User: How does a small protein grip a sheet where nonpolar side chains lie among arginines, acidic residues and proline-bearing loops? That is the problem posed by this FeoA-like domain protein from Pseudomonadota, whose family is associated with ferrous iron transport.

Target sequence: MTSAAITTRLALSPDTLLLTALAPNRVTTIVGLTAAQGENNSSGLLQRLAELGFMAGETISVLRRGPGGREPIAVQVGDTVFALRRHEASCIQVKALT

Starting minibinder: MKFFIVHENRDDENSGFVLRDKKTRETYFLFIDNGEPYEVVRIVSDGYVKASEEDAREAFKAYLAAVQ

Structure prediction before any mutation:
Amino acid sequence: MTSAAITTRLALSPDTLLLTALAPNRVTTIVGLTAAQGENNSSGLLQRLAELGFMAGETISVLRRGPGGREPIAVQVGDTVFALRRHEASCIQVKALT
Amino acid sequence: MKFFIVHENRDDENSGFVLRDKKTRETYFLFIDNGEPYEVVRIVSDGYVKASEEDAREAFKAYLAAVQ
């Protein structure tokens, strides 16, 4: 039996992606927040993100990534800029661009 | 100082700082790589531009004051 790797895309709707996958300088809309990892205190992180303004319907873009395309990630929500780590950005679902 | 820090995300190796110009209210982002400045950009309405060398030095001063 040939070991074909079962390639499973992330369980996201076809119209969304995580902020970590959004190309820089592309403006889109937040769909919602979701737990990125079950081992961390995700409920506290999601609450903090929501309090910072990461809410459904808000515009969002990735302005710039750190050295080598890594973190921190400069992100703009509305008129406000934040520095995010990858695990924080992984909690943010956005609309996919066509 | 020219800038004050409005948001930060610190790590042992790579940190990001959001700065505000006290007079113009323009927003800047400072990337620190291993304790050294990597890049400073000024946020504009449709993206960013590289900060001037003078503004980059002022941004790094604000960082140093914050980490002491």

Reply: It has to cover the nonpolar surface while leaving polar groups with water or a partner. All structures and binding effects here come from computation, with no measurement behind them. Each variant is compared with the incumbent, the best design so far.

User: How does changing the binder's glutamate 39 to lysine alter recognition of the target?

Reply: Recognition is predicted to worsen. Glu39, on the binder's fourth strand, forms a salt bridge with target Arg64, and the lysine variant has no reliably placed complex. Swapping attraction for repulsion is the likely cause. Glutamate stays.

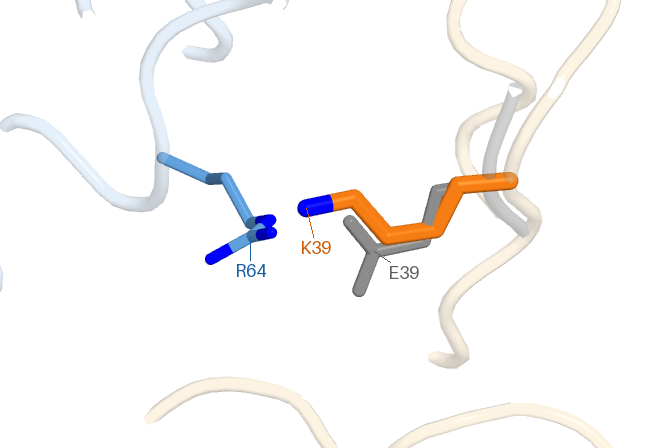
Glutamate 39 to lysine, overlaid on the earlier pose, with the old side chain gray, the new one orange and target Arg64 blue. Each close-up shows one of several predicted models, with close polar atoms joined by dashes; the text goes by what most predictions agree on, which may be fewer bonds.

User: What's the binding verdict on asparagine 14 to tryptophan?

Reply: Unfavorable: weaker predicted binding. Binder Asn14, on the second strand, hydrogen bonds through its backbone to target Arg85. The variant's docking is uncertain, so I can only infer that the large indole ring lacks room.

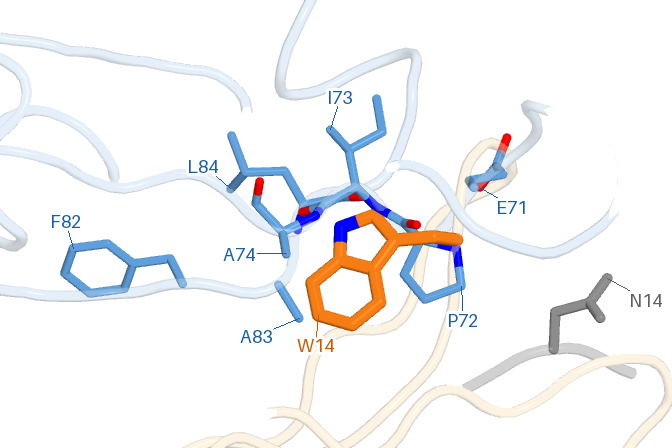
Asparagine 14 to tryptophan, overlaid on the earlier pose near target Glu71, Pro72 and Ala83.

User: Verdict on histidine 7 to asparagine?

Reply: Detrimental, by prediction. His7, on the binder's first strand, rests against target Phe82 and Ala83 and hydrogen bonds to the Ala83 backbone. No convincing arrangement emerges with asparagine, which can hydrogen bond but probably lacks the ring's reach and packing surface.

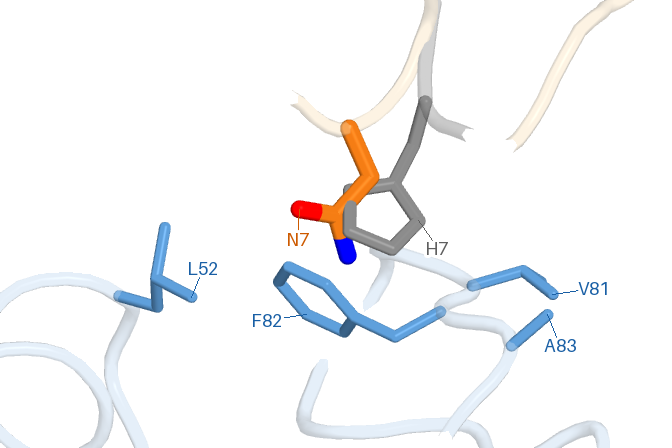
Histidine 7 to asparagine, with target Leu52, Val81, Phe82 and Ala83.

User: Does aspartate 33 to histidine strengthen or weaken the complex?

Reply: It greatly strengthens the modelled complex, and this variant becomes the incumbent. Both residues touch target Pro67 from the binder's third strand, and binder Asn14 now reaches that proline too. A largely neutral ring plausibly suits proline's nonpolar face better than a carboxylate, which is costly to strip of water.

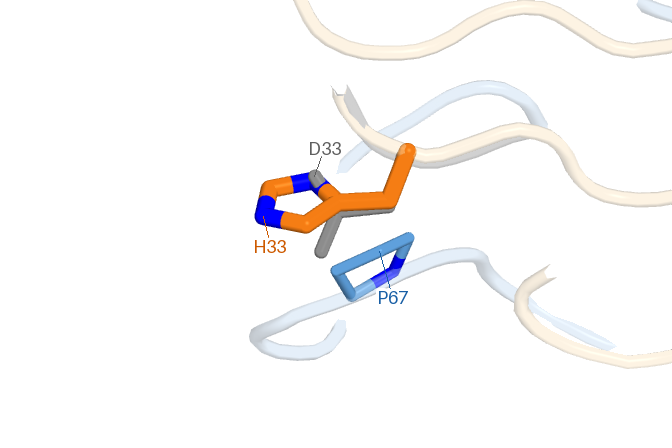
Aspartate 33 to histidine, beside target Pro67.

User: How does phenylalanine 29 to leucine affect recognition?

Reply: Predicted recognition worsens sharply. Phe29, on the binder's third strand, covers target Ala74, Val81 and Ala83. With leucine, the binder finds no dependable position. Leucine is also hydrophobic, which suggests that this patch needs the ring's size and shape.

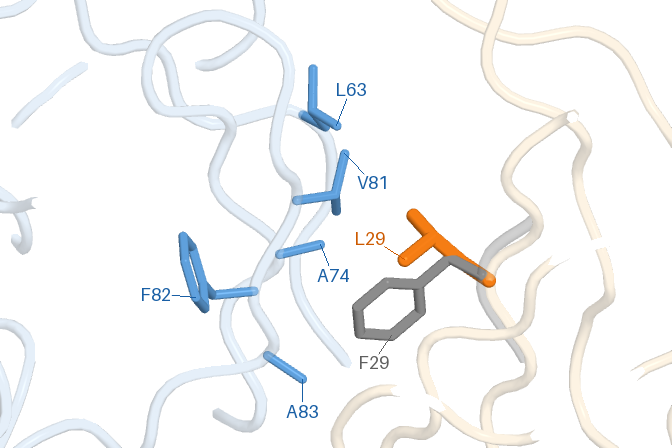
Phenylalanine 29 to leucine, among target Ala74, Val81 and Ala83.

User: What's the binding verdict on aspartate 46 to lysine?

Reply: Favorable: stronger binding is expected, so Lys46 joins His33 in the incumbent. Neither residue makes a lasting target contact from this binder loop, so contacts don't explain the gain. A longer-range effect of the charge reversal is possible.

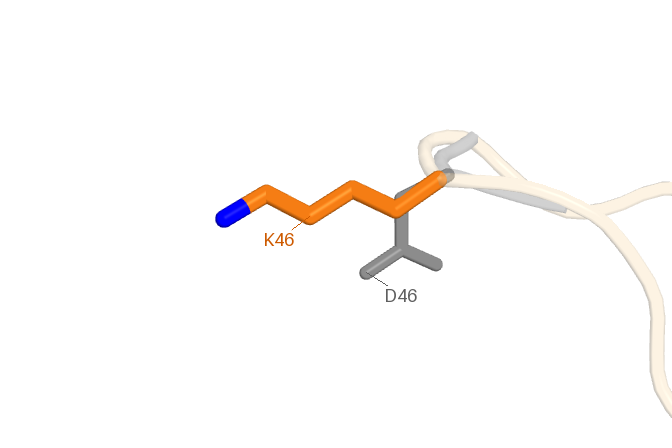
Aspartate 46 to lysine, with no target residue near enough to draw.

User: Verdict on serine 45 to glycine?

Reply: Beneficial in the prediction, and it is carried forward. Binder Ser45 has no consistent partner on the target, whereas Gly45 makes a backbone hydrogen bond to target Gln76. Its neighbour Lys46 also gains a salt bridge with target Asp79. Glycine permits unusual backbone angles, which may let the loop settle against the target.

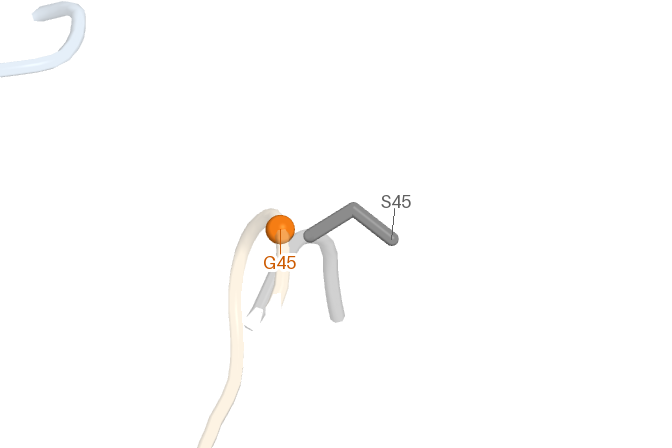
Serine 45 to glycine, with no target residue within drawing range.

User: Does tyrosine 38 to glutamate strengthen or weaken the complex?

Reply: It weakens the computed complex. Either side chain meets target Pro67 from the binder's fourth strand, but binder Glu39 stops packing against target Arg64. As at position 33, a ring seems a better neighbour for the proline than an acid.

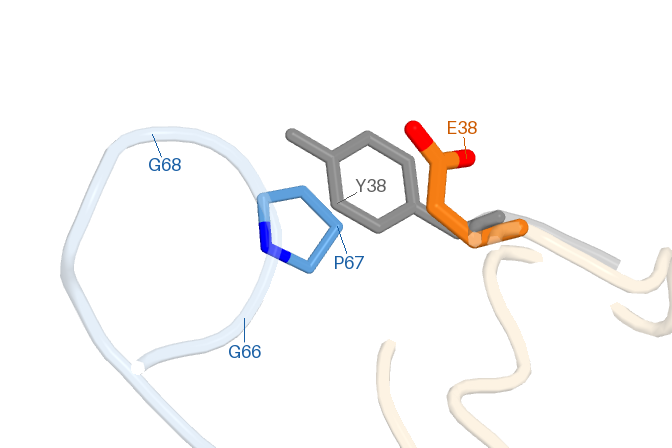
Tyrosine 38 to glutamate, beside target Gly66, Pro67 and Gly68.

User: What does phenylalanine 29 to isoleucine do to recognition?

Reply: It is predicted to become much worse. Isoleucine still touches target Ala74 and Val81 but loses the ring's contact with Ala83. The shorter, branched side chain apparently cannot span the patch.

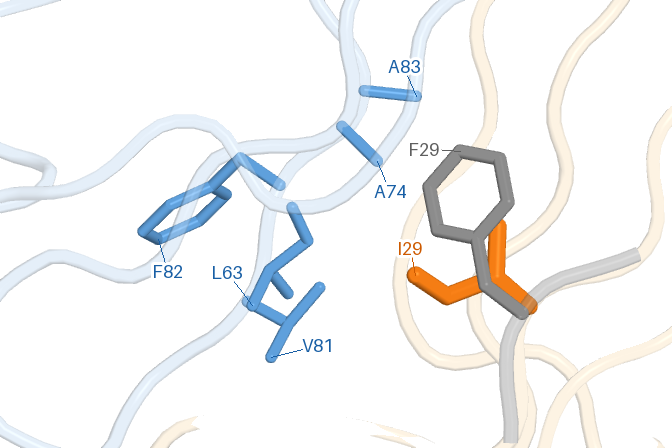
Phenylalanine 29 to isoleucine, facing target Ala74, Val81 and Ala83.

User: What's the binding verdict on phenylalanine 29 to arginine?

Reply: Unfavorable: far weaker predicted binding. The ring's fit over target Ala74, Val81 and Ala83 gives way to an uncertain docking. Arginine would presumably bury a charge on a nonpolar surface with little to compensate.

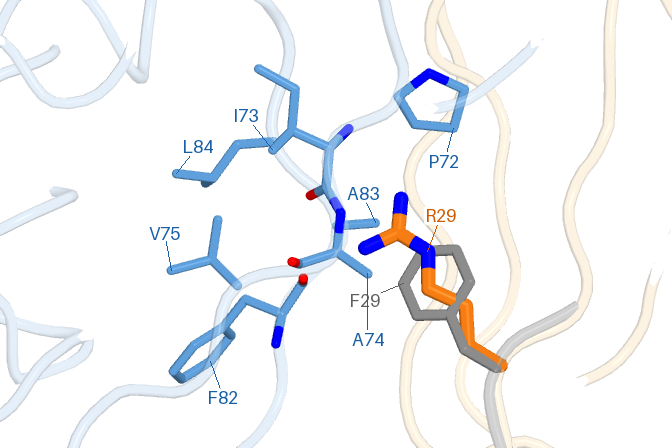
Phenylalanine 29 to arginine, overlaid on the earlier pose near target Pro72, Ala74 and Ala83.

User: Verdict on asparagine 14 to alanine?

Reply: Neutral, as modelled, so the incumbent keeps Asn14. Alanine gives up the contact with target Pro67 but preserves the backbone hydrogen bond to target Arg85. Together with the tryptophan result, this suggests that the amide is dispensable but space is limited.

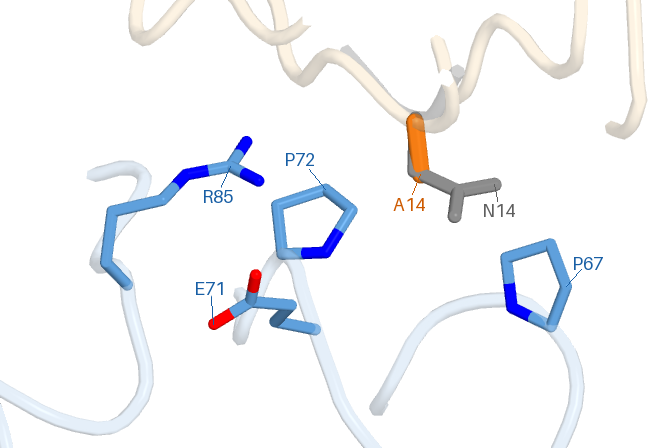
Asparagine 14 to alanine, with target Pro67, Glu71, Pro72 and Arg85.

User: Does asparagine 9 to arginine strengthen or weaken the complex?

Reply: It weakens the predicted complex severely. Asn9, on the binder's first strand, hydrogen bonds to target Arg85, Glu88 and the Ala83 backbone. Arginine forms a salt bridge with Glu88 but loses that network and brings positive charge close to Arg85. Binder Arg10 gains a backbone hydrogen bond to Arg85, while binder Asp11 and Asn14 lose their contacts with it. The new bonds seem a poor trade for a closely fitted polar arrangement.

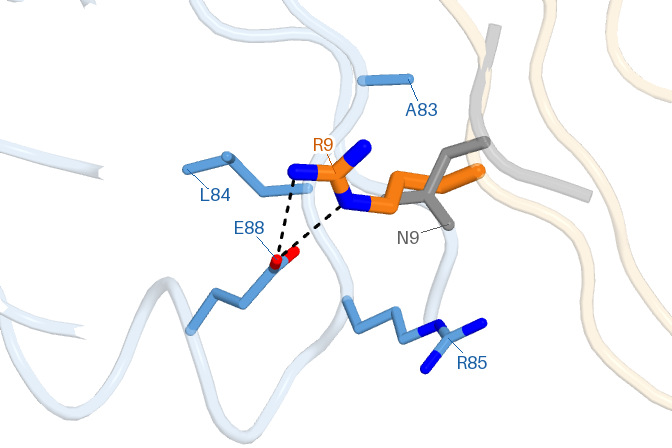
Asparagine 9 to arginine, with target Ala83, Leu84, Arg85 and Glu88.

User: How does aspartate 11 to tryptophan alter recognition?

Reply: Computed recognition worsens greatly. Asp11, in a binder loop, lies against target Arg85, though near the like charge of target Glu71. Tryptophan makes no stable contact, and binder Asn9 loses its packing and hydrogen bonds with Arg85. Binder Phe29 now touches target Pro72, and binder Asp12 approaches Glu71. The aspartate may help hold Arg85 where Asn9 can engage it.

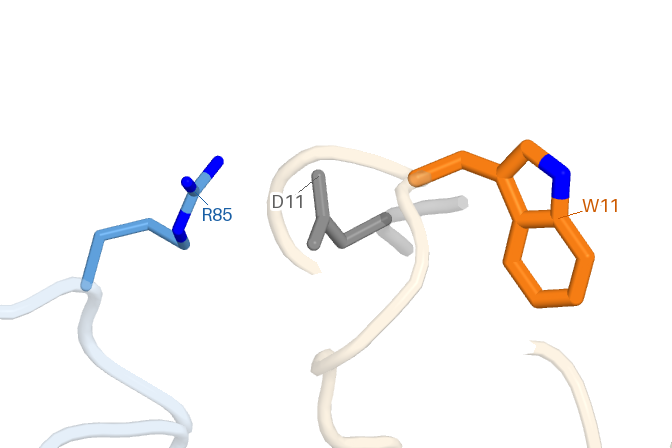
Aspartate 11 to tryptophan, near target Arg85.

User: What's the binding verdict on phenylalanine 31 to glutamine?

Reply: Unfavorable: binding is expected to be much weaker. Phe31, on the binder's third strand, nestles against target Arg64, Arg65, Gly66 and Pro72. Glutamine replaces this with a hydrogen bond to Arg64. Binder Phe29, His33 and Glu39 also lose their packing against target Val81, Pro67 and Arg64, respectively, so the ring probably helps seat its neighbours.

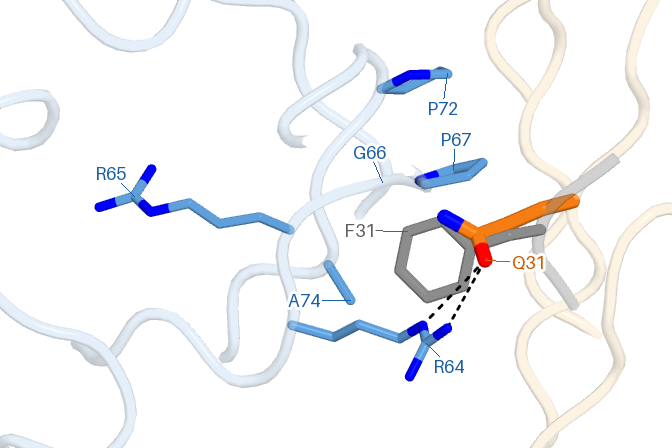
Phenylalanine 31 to glutamine, among target Arg64, Arg65, Gly66 and Pro72.

User: Verdict on glycine 16 to alanine?

Reply: Strongly detrimental, by prediction. Gly16, on the binder's second strand, only grazes target Pro72, Ala83 and Arg85. Alanine presses against Pro72, and binder Asn9 loses its backbone hydrogen bond to Arg85. Even a methyl group may wedge these surfaces apart, so a faint contact need not mean spare room.

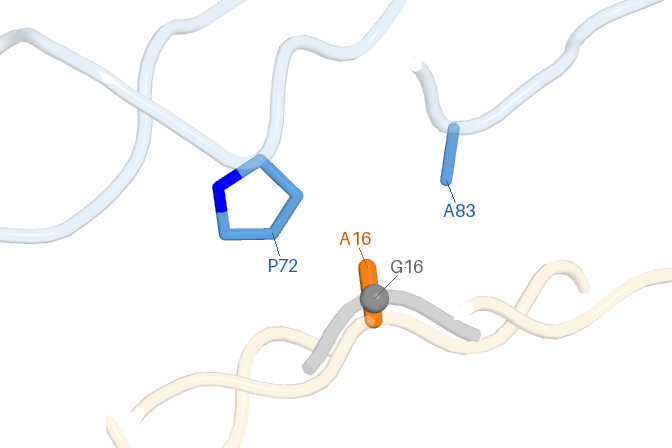
Glycine 16 to alanine, beside target Pro72 and Ala83.

User: Does phenylalanine 29 to tryptophan strengthen or weaken the complex?

Reply: It weakens the modelled complex greatly. Tryptophan keeps target Ala74 and Ala83 and reaches Arg64, Pro72 and Ile73, but leaves Val81. Binder Phe31 trades target Arg64 for Pro67, which binder Asn14 no longer touches, and a backbone hydrogen bond to target Arg85 passes from binder Asn9 to Arg10. The larger ring appears to gain its contacts by displacing its neighbours.

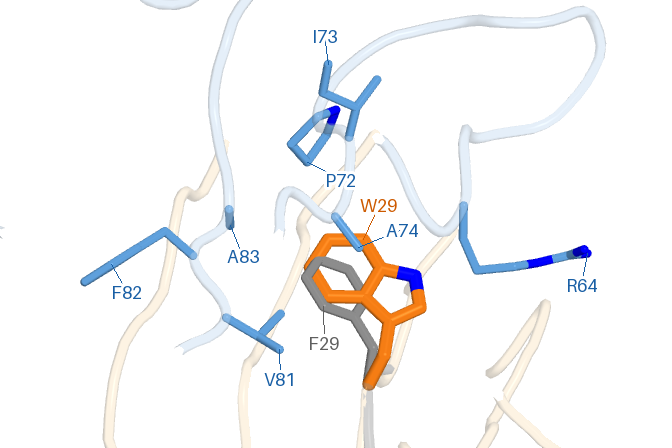
Phenylalanine 29 to tryptophan, with target Arg64, Pro72, Ala74, Val81 and Ala83.

User: Which design comes out best overall?

Reply: The one combining aspartate 33 to histidine, serine 45 to glycine and aspartate 46 to lysine. It is predicted to bind far better than the start, with a confidently modelled interface.

Its sequence: MKFFIVHENRDDENSGFVLRDKKTRETYFLFIHNGEPYEVVRIVGKGYVKASEEDAREAFKAYLAAVQ

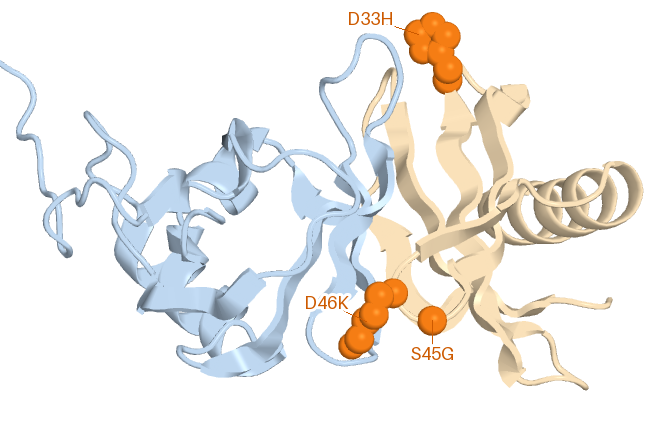
The whole complex, with the target pale blue, the binder pale orange and the side chains that differ from the start as orange spheres.

User: What does this target want from a binder?

Reply: The predictions favor a closely fitted aromatic centre, with binder Phe29 over target Ala74, Val81 and Ala83, and binder Phe31 between target Arg64 and Pro72. Smaller, larger and charged replacements at position 29 all fare much worse. Beside target Pro67, the rings of binder His33 and Tyr38 are preferred to acids. Binder Val18, Thr27, Ile43 and Tyr48 add packing, though no variant tests them.

Around that centre, they favor matched polar groups: binder His7 and Asn9 bonding to the target's Ala83 backbone, binder Asn9 and Asp11 against target Arg85, and an acid at position 39 opposite target Arg64. At the edge, binder Gly45 and Lys46 engage target Gln76 and Asp79.

They disfavor positive charge facing those arginines, glutamine in place of the ring at binder position 31, and added bulk near target Arg85 and Pro72, whether a tryptophan at position 11 or 14 or just a methyl group on Gly16.